# Mutating a minibinder against a frog superoxide dismutase

The target is a protein from Anura, the frogs and toads, annotated as a superoxide dismutase. Its binding site is mostly helical, with loop residues alongside.

Target sequence: MADLTAADIENINEIWCKIYANPEESGKTVVIRLFTTYPQTKVYFKNLKNIATLEEMQVNPGIRAHGKRVMGALNQVIQNLNDWEVVSSALTHLAQRHQDVHKVGVNNFQLLFLVILTIFKEALGADFTPEHCKSWEKLFSITYNFLDSCYTKSDS

Starting binder, 91 residues: SSSLSPAQLEIFALFLPDDLDELGYYAEAAENGEDLSEEAAEFRRRFERYMLRSFSREEIEALIEYLEENYPDEVSPEQLEILREIAAKAQ

The predicted pose of the binder on its target:
């Protein structure tokens, strides 16, 4: 996180404290939007039943639990932005888990990040300024680039 | 180092219940006569390989303890036993 300025961190935390006030609801909203915007991502959630329709998704306990976990993981990254060893270790294991256990390509993190930014704009309106958006895009770019570097490439 | 920080413990503990639930999904499908036995075995092998490559025995034992202390309603004794079996294989 060497590229994040103090102003970036302040912008990130200002938005995050509003979103993480209710991580179950914000997480559920994010996962539902991921599934409705990018339906191909649903294939990675074989254990979730009854997610065919928006109505079913809204009351699905597995979506709610998964959404809370996604937001919890992002919260750990945000709380440790000044400790690259903690963040990079967590992201390394997250990348390995997604690639090796679930066979999820790294591009799916980019889809998730785009969805999160869309949710911030919709939920916060004018309170999510262009400066907030720039700082969050920077965080997600750094995070995505690191995750991408952790993925095994077929080049040996 | 072999020790996990509190932040690392939390992140890893957040996603282990999902993986353990997916293992249970395959076991339940097999009991109901669904032919998912190859998928179940392959998922179990990938999960075990990931865990053994990523964590020492001491670290897996720390994750089990952390789940018991902080997420007792999200993992069953049967699911924790899977982790103990994997820990027994760890170096």
């Amino acid at each position: 996180m060497a590229d994040l300025t103090a102003a970036d961190i302040e912008n990130i935390n200002e938005i995050w404290c509003k979103i993480y006030a209710n991580p179950e609801e914000s997480g559920k909203t994010v996962v539902i939007r991921l599934f409705t915007t990018y339906p191909q991502t649903k294939v990675y959630f074989k254990n979730l039943k009854n997610i065919a329709t928006l109505e079913e998704m809204q009351v699905n306990p597995g979506i709610r639990a998964h959404g809370k976990r996604v937001m919890g993981a992002l919260n750990q990254v945000i709380q440790n932005l000044n400790d690259w060893e903690v963040v990079s270790s967590a992201l390394t294991h997250l990348a390995q888990r997604h690639q090796d256990v679930h066979k999820v390509g790294v591009n799916n993190f980019q889809l998730l990040f785009l969805v999160i930014l869309t949710i911030f704009k919709e939920a916060l309106g004018a309170d999510f300024t262009p400066e907030h958006c720039k700082s969050w895009e920077k965080l997600f770019s750094i995070t995505y680039n690191f995750l991408d570097s952790c993925y095994t490439k077929s080049d040996s | 180092s072999s020790s996990l920080s509190p932040a690392q413990l939390e992140i890893f503990a957040l996603f282990l219940p999902d993986d353990l639930d997916e293992l249970g999904y395959y076991a339940e499908a097999a009991e109901n006569g669904e032919d998912l036995s190859e998928e179940a075995a392959e998922f179990r092998r990938r999960f075990e390989r990931y865990m053994l490559r990523s964590f020492s025995r001491e670290e897996i034992e720390a994750l089990i303890e952390y789940l018991e202390e902080n997420y007792p309603d999200e993992v069953s004794p049967e699911q924790l036993e899977i982790l103990r079996e994997i820990a027994a294989k760890a170096q």

Every structure and binding outcome here comes from computation rather than experiment. Each round mutates the reference, meaning the best design so far. Target residues are always marked as such, and all others belong to the binder.

## L14Y

L14, in helix 1, lies against target R69, G72 and A73, and its backbone hydrogen-bonds to that arginine. What is the predicted binding outcome of L14Y?

A reduction, so the reference stays. Y14 loses the hydrogen bond and target A73, while F15 leaves target R69. The ring may be too bulky here.

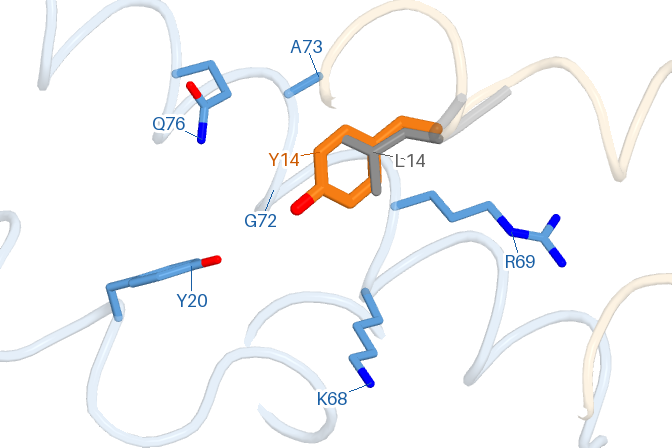
L14Y beside target R69, G72 and A73, with the old side chain gray, the new one orange and target residues blue. Dashes in these pictures mark polar contacts in a single prediction; some don't hold up in repeat predictions, and the text doesn't count them.

## F43S/R53Y

In helix 2, F43 rests on target V101 and H102, and R53 forms a salt bridge with target D100. Does F43S/R53Y enhance predicted binding?

No, it reduces it, and both mutations are dropped. S43 makes no lasting contact, and Y53 only grazes target Q96. Either the lost packing or the lost charge pair could be responsible.

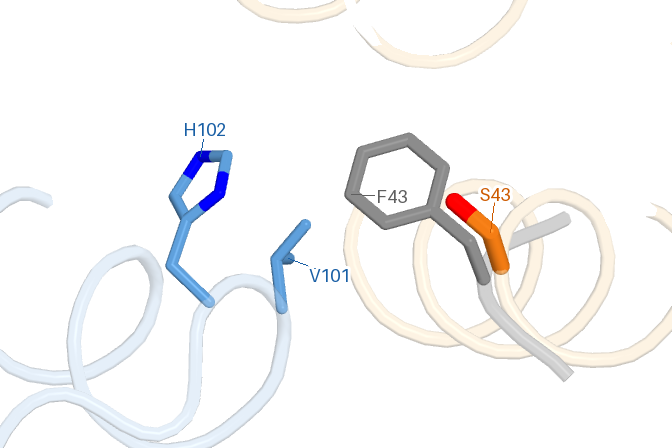
F43S with target V101 and H102.

## E22V

E22, in helix 1, just brushes target H102. Will the target be bound less tightly after E22V?

No, more tightly, by prediction, and this becomes the reference. V22 settles against target N47, and R46 gains contact with target D100. Valine probably offers better packing than the little-used glutamate.

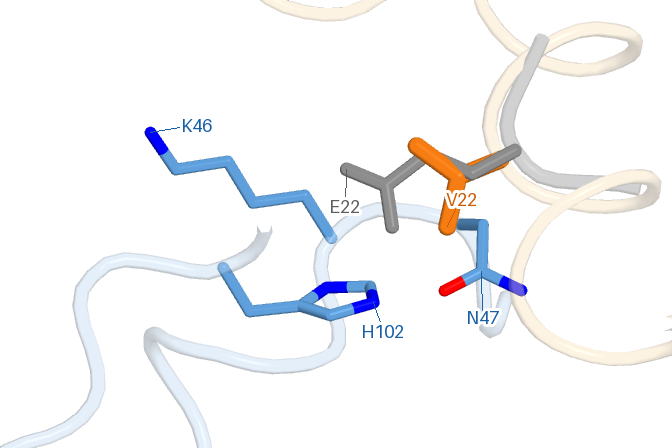
E22V among target K46, N47 and H102.

## Y50E/S54L

In helix 2, Y50 covers target Q96, R97 and V101, while S54 skims target H93 and Q96. Imagine a binder differing from the reference only by Y50E/S54L: how would its affinity compare?

Its predicted affinity is far lower, and the pair is discarded. L54 meets target H93, but E50 gives up target Q96 and R97 and sits beside target D100. Lost aromatic packing and repulsion between acids are likely causes, though neither mutation is tested alone.

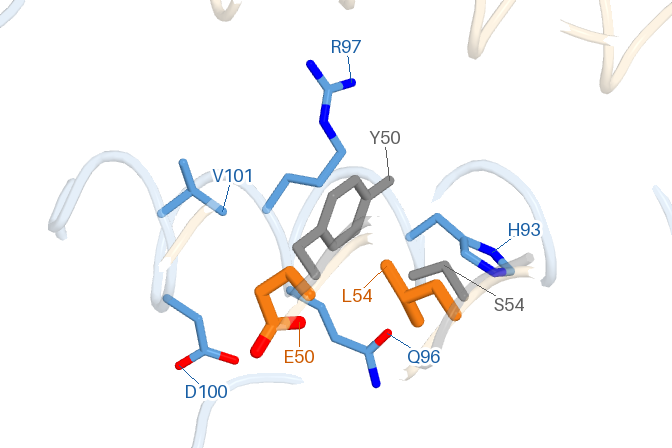
Y50E/S54L facing target H93, Q96, R97, D100 and V101.

## D21E

D21, in helix 1, has only glancing contact with target N47 and R69. What does D21E do to modelled binding?

There is no meaningful shift, so D21 stays. E21 still scarcely reaches target N47, which may explain the indifference, although E10 gains a hydrogen bond to target Q76 and F15 meets target H66.

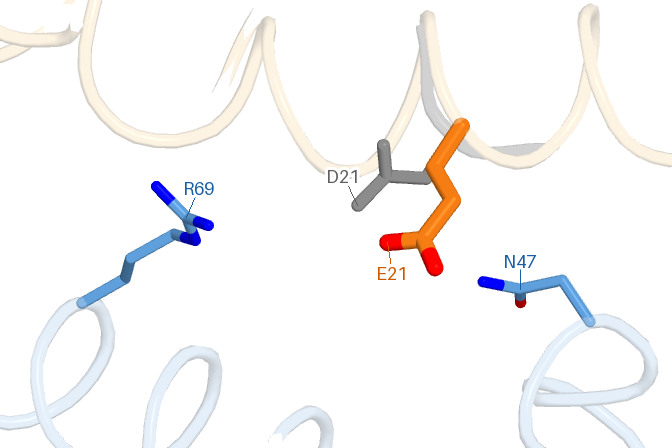
D21E near target N47 and R69.

## E10H/F43S

E10, in helix 1, leans on target Q76, and F43 on target V101 and H102. Does the E10H/F43S variant enhance binding?

No, computed binding falls, and the reference holds. H10 adds a hydrogen bond to target Q76, but S43 disengages and Q8 loses its bond to target S89. Both variants containing F43S fare worse, which suggests, without proving, that the phenylalanine matters.

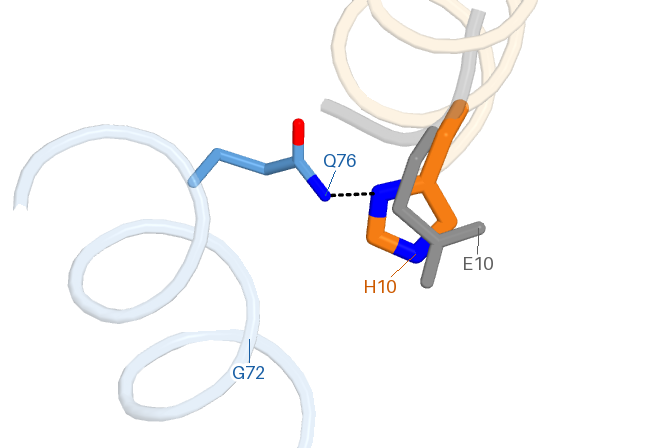
E10H beside target G72 and Q76.

## E74R

E74, in a loop, makes a salt bridge with target R69. Will the target be held less tightly after E74R?

Yes, far less tightly in the prediction, so E74 is retained. R74 puts a positive charge near target R69, apparently turning attraction into repulsion.

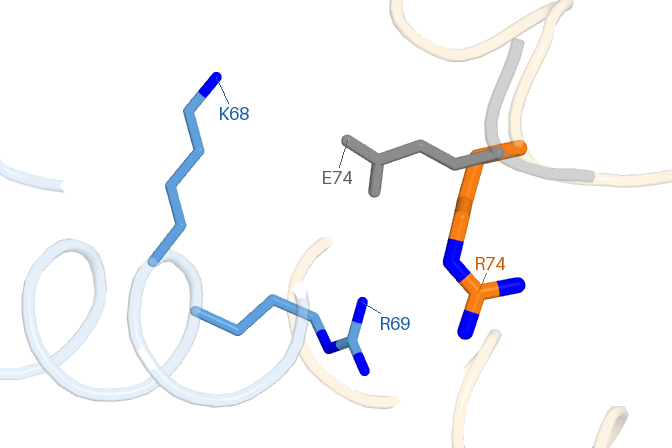
E74R with target K68 and R69.

## L14E/R46Y

L14 contacts target R69, G72 and A73. R46, in helix 2, hydrogen-bonds to the backbone of target D100 and V101 and lies against target K103, despite their like charges. How would a version carrying L14E/R46Y compare in affinity?

Its expected affinity is far below the reference's, and it is set aside. E14 keeps only target G72, and Y46 only target K103. Losing the arginine's hydrogen bonds plausibly outweighs any relief from repulsion, but this round cannot separate the mutations.

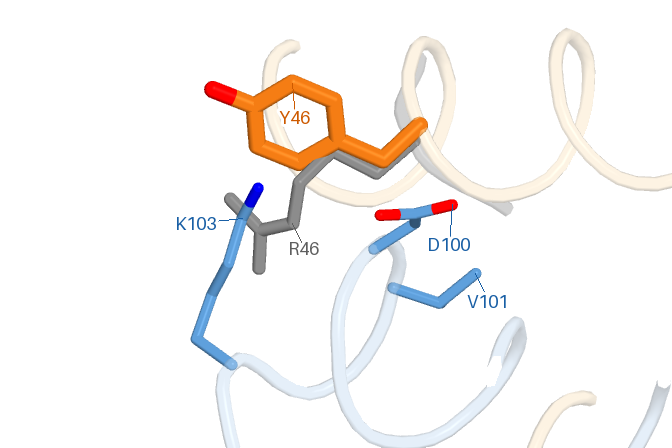
R46Y next to target D100, V101 and K103.

## Y50Q/E74H

Y50 spans target Q96, R97 and V101, and E74 pairs with target R69. What is the computed outcome of Y50Q/E74H?

Weaker binding, so neither is kept. Q50 hydrogen-bonds to target Q96 and still touches target V101, while H74 hydrogen-bonds to target R69. Together these polar contacts seem a poor substitute for a broad ring and a salt bridge.

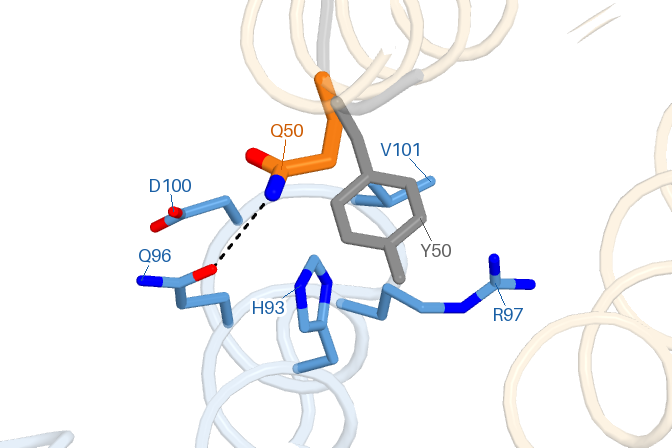
Y50Q among target Q96, R97 and V101.

## L14D

L14 supplies packing on target R69, G72 and A73. Does L14D strengthen binding?

No, predicted binding is essentially unaltered, and the reference stays. D14 hardly touches target R69, but salt bridges appear between D21 and target R69 and between E39 and target K46. These may offset the lost packing.

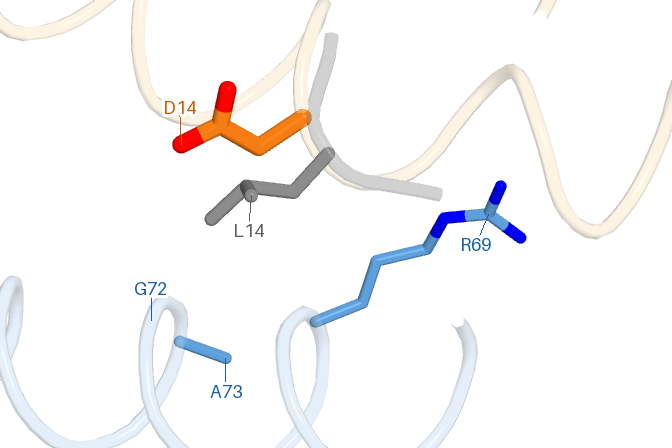
L14D beside target R69, G72 and A73.

## L14E/D18A

L14 and D18, a turn apart in helix 1, both contact target R69. D18 forms a salt bridge with it and also hydrogen-bonds to target H66. Will L14E/D18A loosen the binder's hold?

No, the modelled hold is about equally tight, and the pair is not adopted. E14 touches target G72 and A18 grazes target R69, while D21 and E39 again form possibly compensating bridges. Tolerance of L14E here points toward R46Y as the main liability in L14E/R46Y.

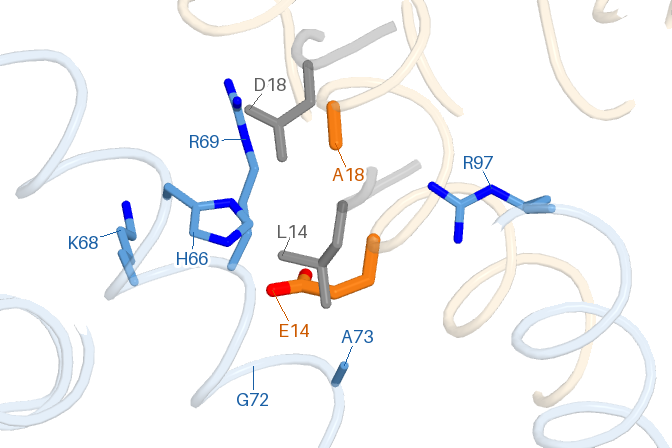
L14E/D18A with target H66, R69, G72 and A73.

## L14P

L14 engages target R69 through both packing and a backbone hydrogen bond. Imagine changing only this residue, to proline: how would affinity compare?

Predicted affinity is far lower, so leucine remains. P14 scarcely meets target R69, Q8 loses its bond to target S89, and E10 leaves target Q76. The tolerated L14D sheds similar contacts, so the likelier cause is proline distorting helix 1.

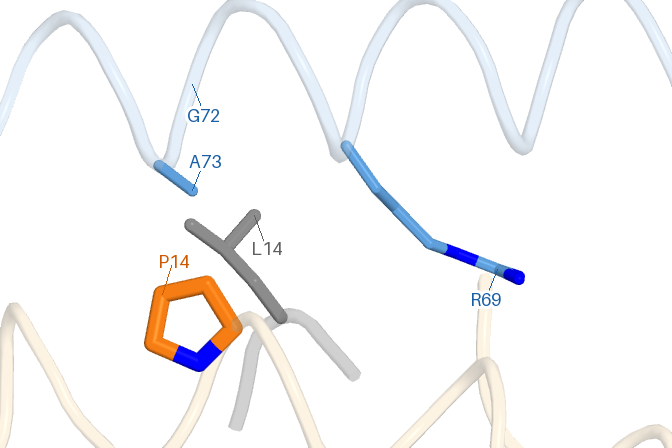
L14P near target R69, G72 and A73.

## D18G

D18 bonds to target H66 and R69. What is the predicted effect of D18G on binding?

No meaningful change, and D18 stays. G18 only brushes target R69, and no new contacts appear. As L14E/D18A also suggests, this aspartate seems dispensable, perhaps because E74 still pairs with that arginine.

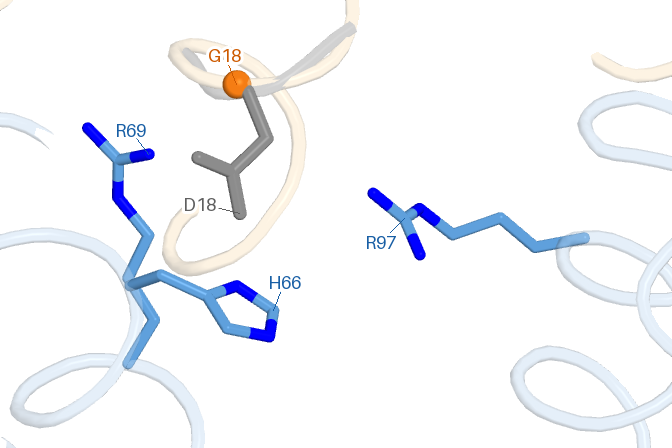
D18G with target H66, R69 and R97.

## Q8L

Q8, early in helix 1, hydrogen-bonds to target S89. Does the Q8L variant enhance binding?

Yes, predicted binding improves greatly, making this the reference. L8 nestles against target V86, S89 and A90. Elsewhere, Y50 and F55 gain contacts with target H93 and D21 bridges to target R69, while L14 and F15 lose some contacts. The largely nonpolar patch probably rewards burying a leucine more than a hydrogen bond that water could supply.

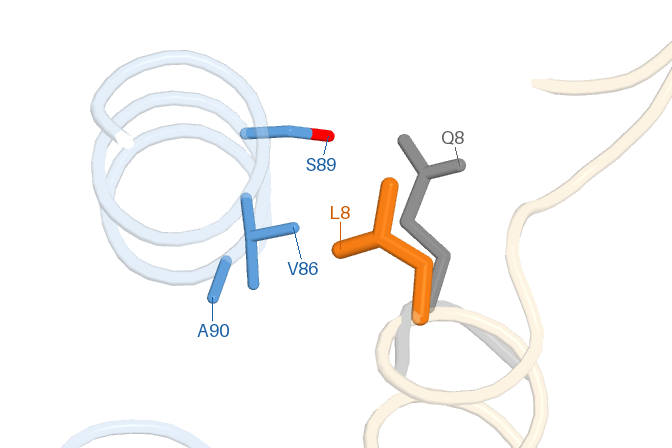
Q8L facing target V86, S89 and A90.

## S2P/P17L

S2, in the opening loop, has no lasting target contact, while P17, in helix 1, rests on target R69. Will the target be bound less tightly after S2P/P17L?

No, more tightly in the model, and both mutations are kept. P2 remains free of the target, L17 still touches target R69, and E39 gains a salt bridge with target K46. Leucine may suit the helix better than proline, but the contacts explain little and neither mutation is isolated.

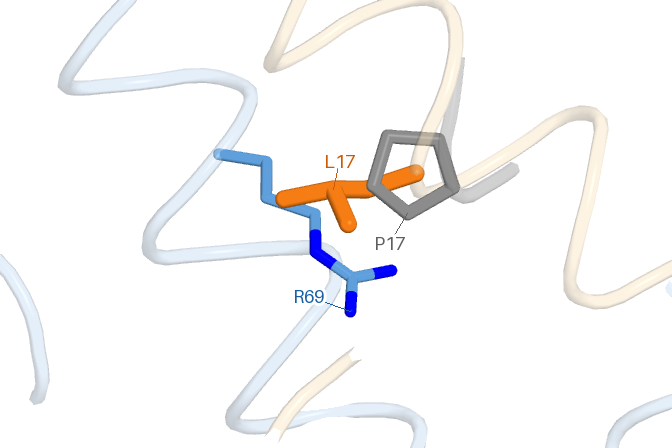
P17L beside target R69.

## S2P/Q8L/P17L/E22V

The best design overall carries these four mutations. It is predicted to bind far better than the starting binder, with a confidently modelled interface.

Final sequence: SPSLSPALLEIFALFLLDDLDVLGYYAEAAENGEDLSEEAAEFRRRFERYMLRSFSREEIEALIEYLEENYPDEVSPEQLEILREIAAKAQ

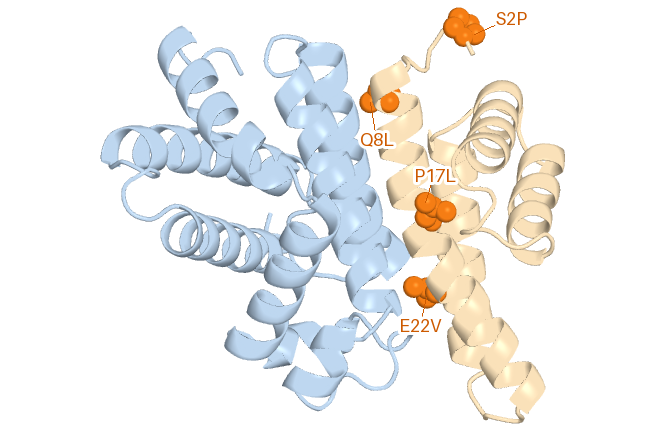
The final complex, with the target pale blue, the binder pale orange and the side chains changed by S2P/Q8L/P17L/E22V as orange spheres.

What does this target want from a binder?

The predictions favor nonpolar side chains along helix 1, most clearly leucine at position 8 against target V86 and A90. I11, F12 and F15 continue that surface toward target H93 and L94, though they are untested. Valine is preferred to glutamate at position 22, and P2 with L17 helps as a pair.

On helix 2, paired mutations suggest keeping aromatic F43 and Y50 around target V101, R46 for its bonds to the target backbone, and possibly R53 opposite target D100. In the loop, position 74 is best left acidic, facing target R69.

The predictions disfavor a positive charge at position 74, tyrosine or proline at 14, and probably an acid at 50. They tolerate an acid at 14, a small residue at 18 and either acid at 21.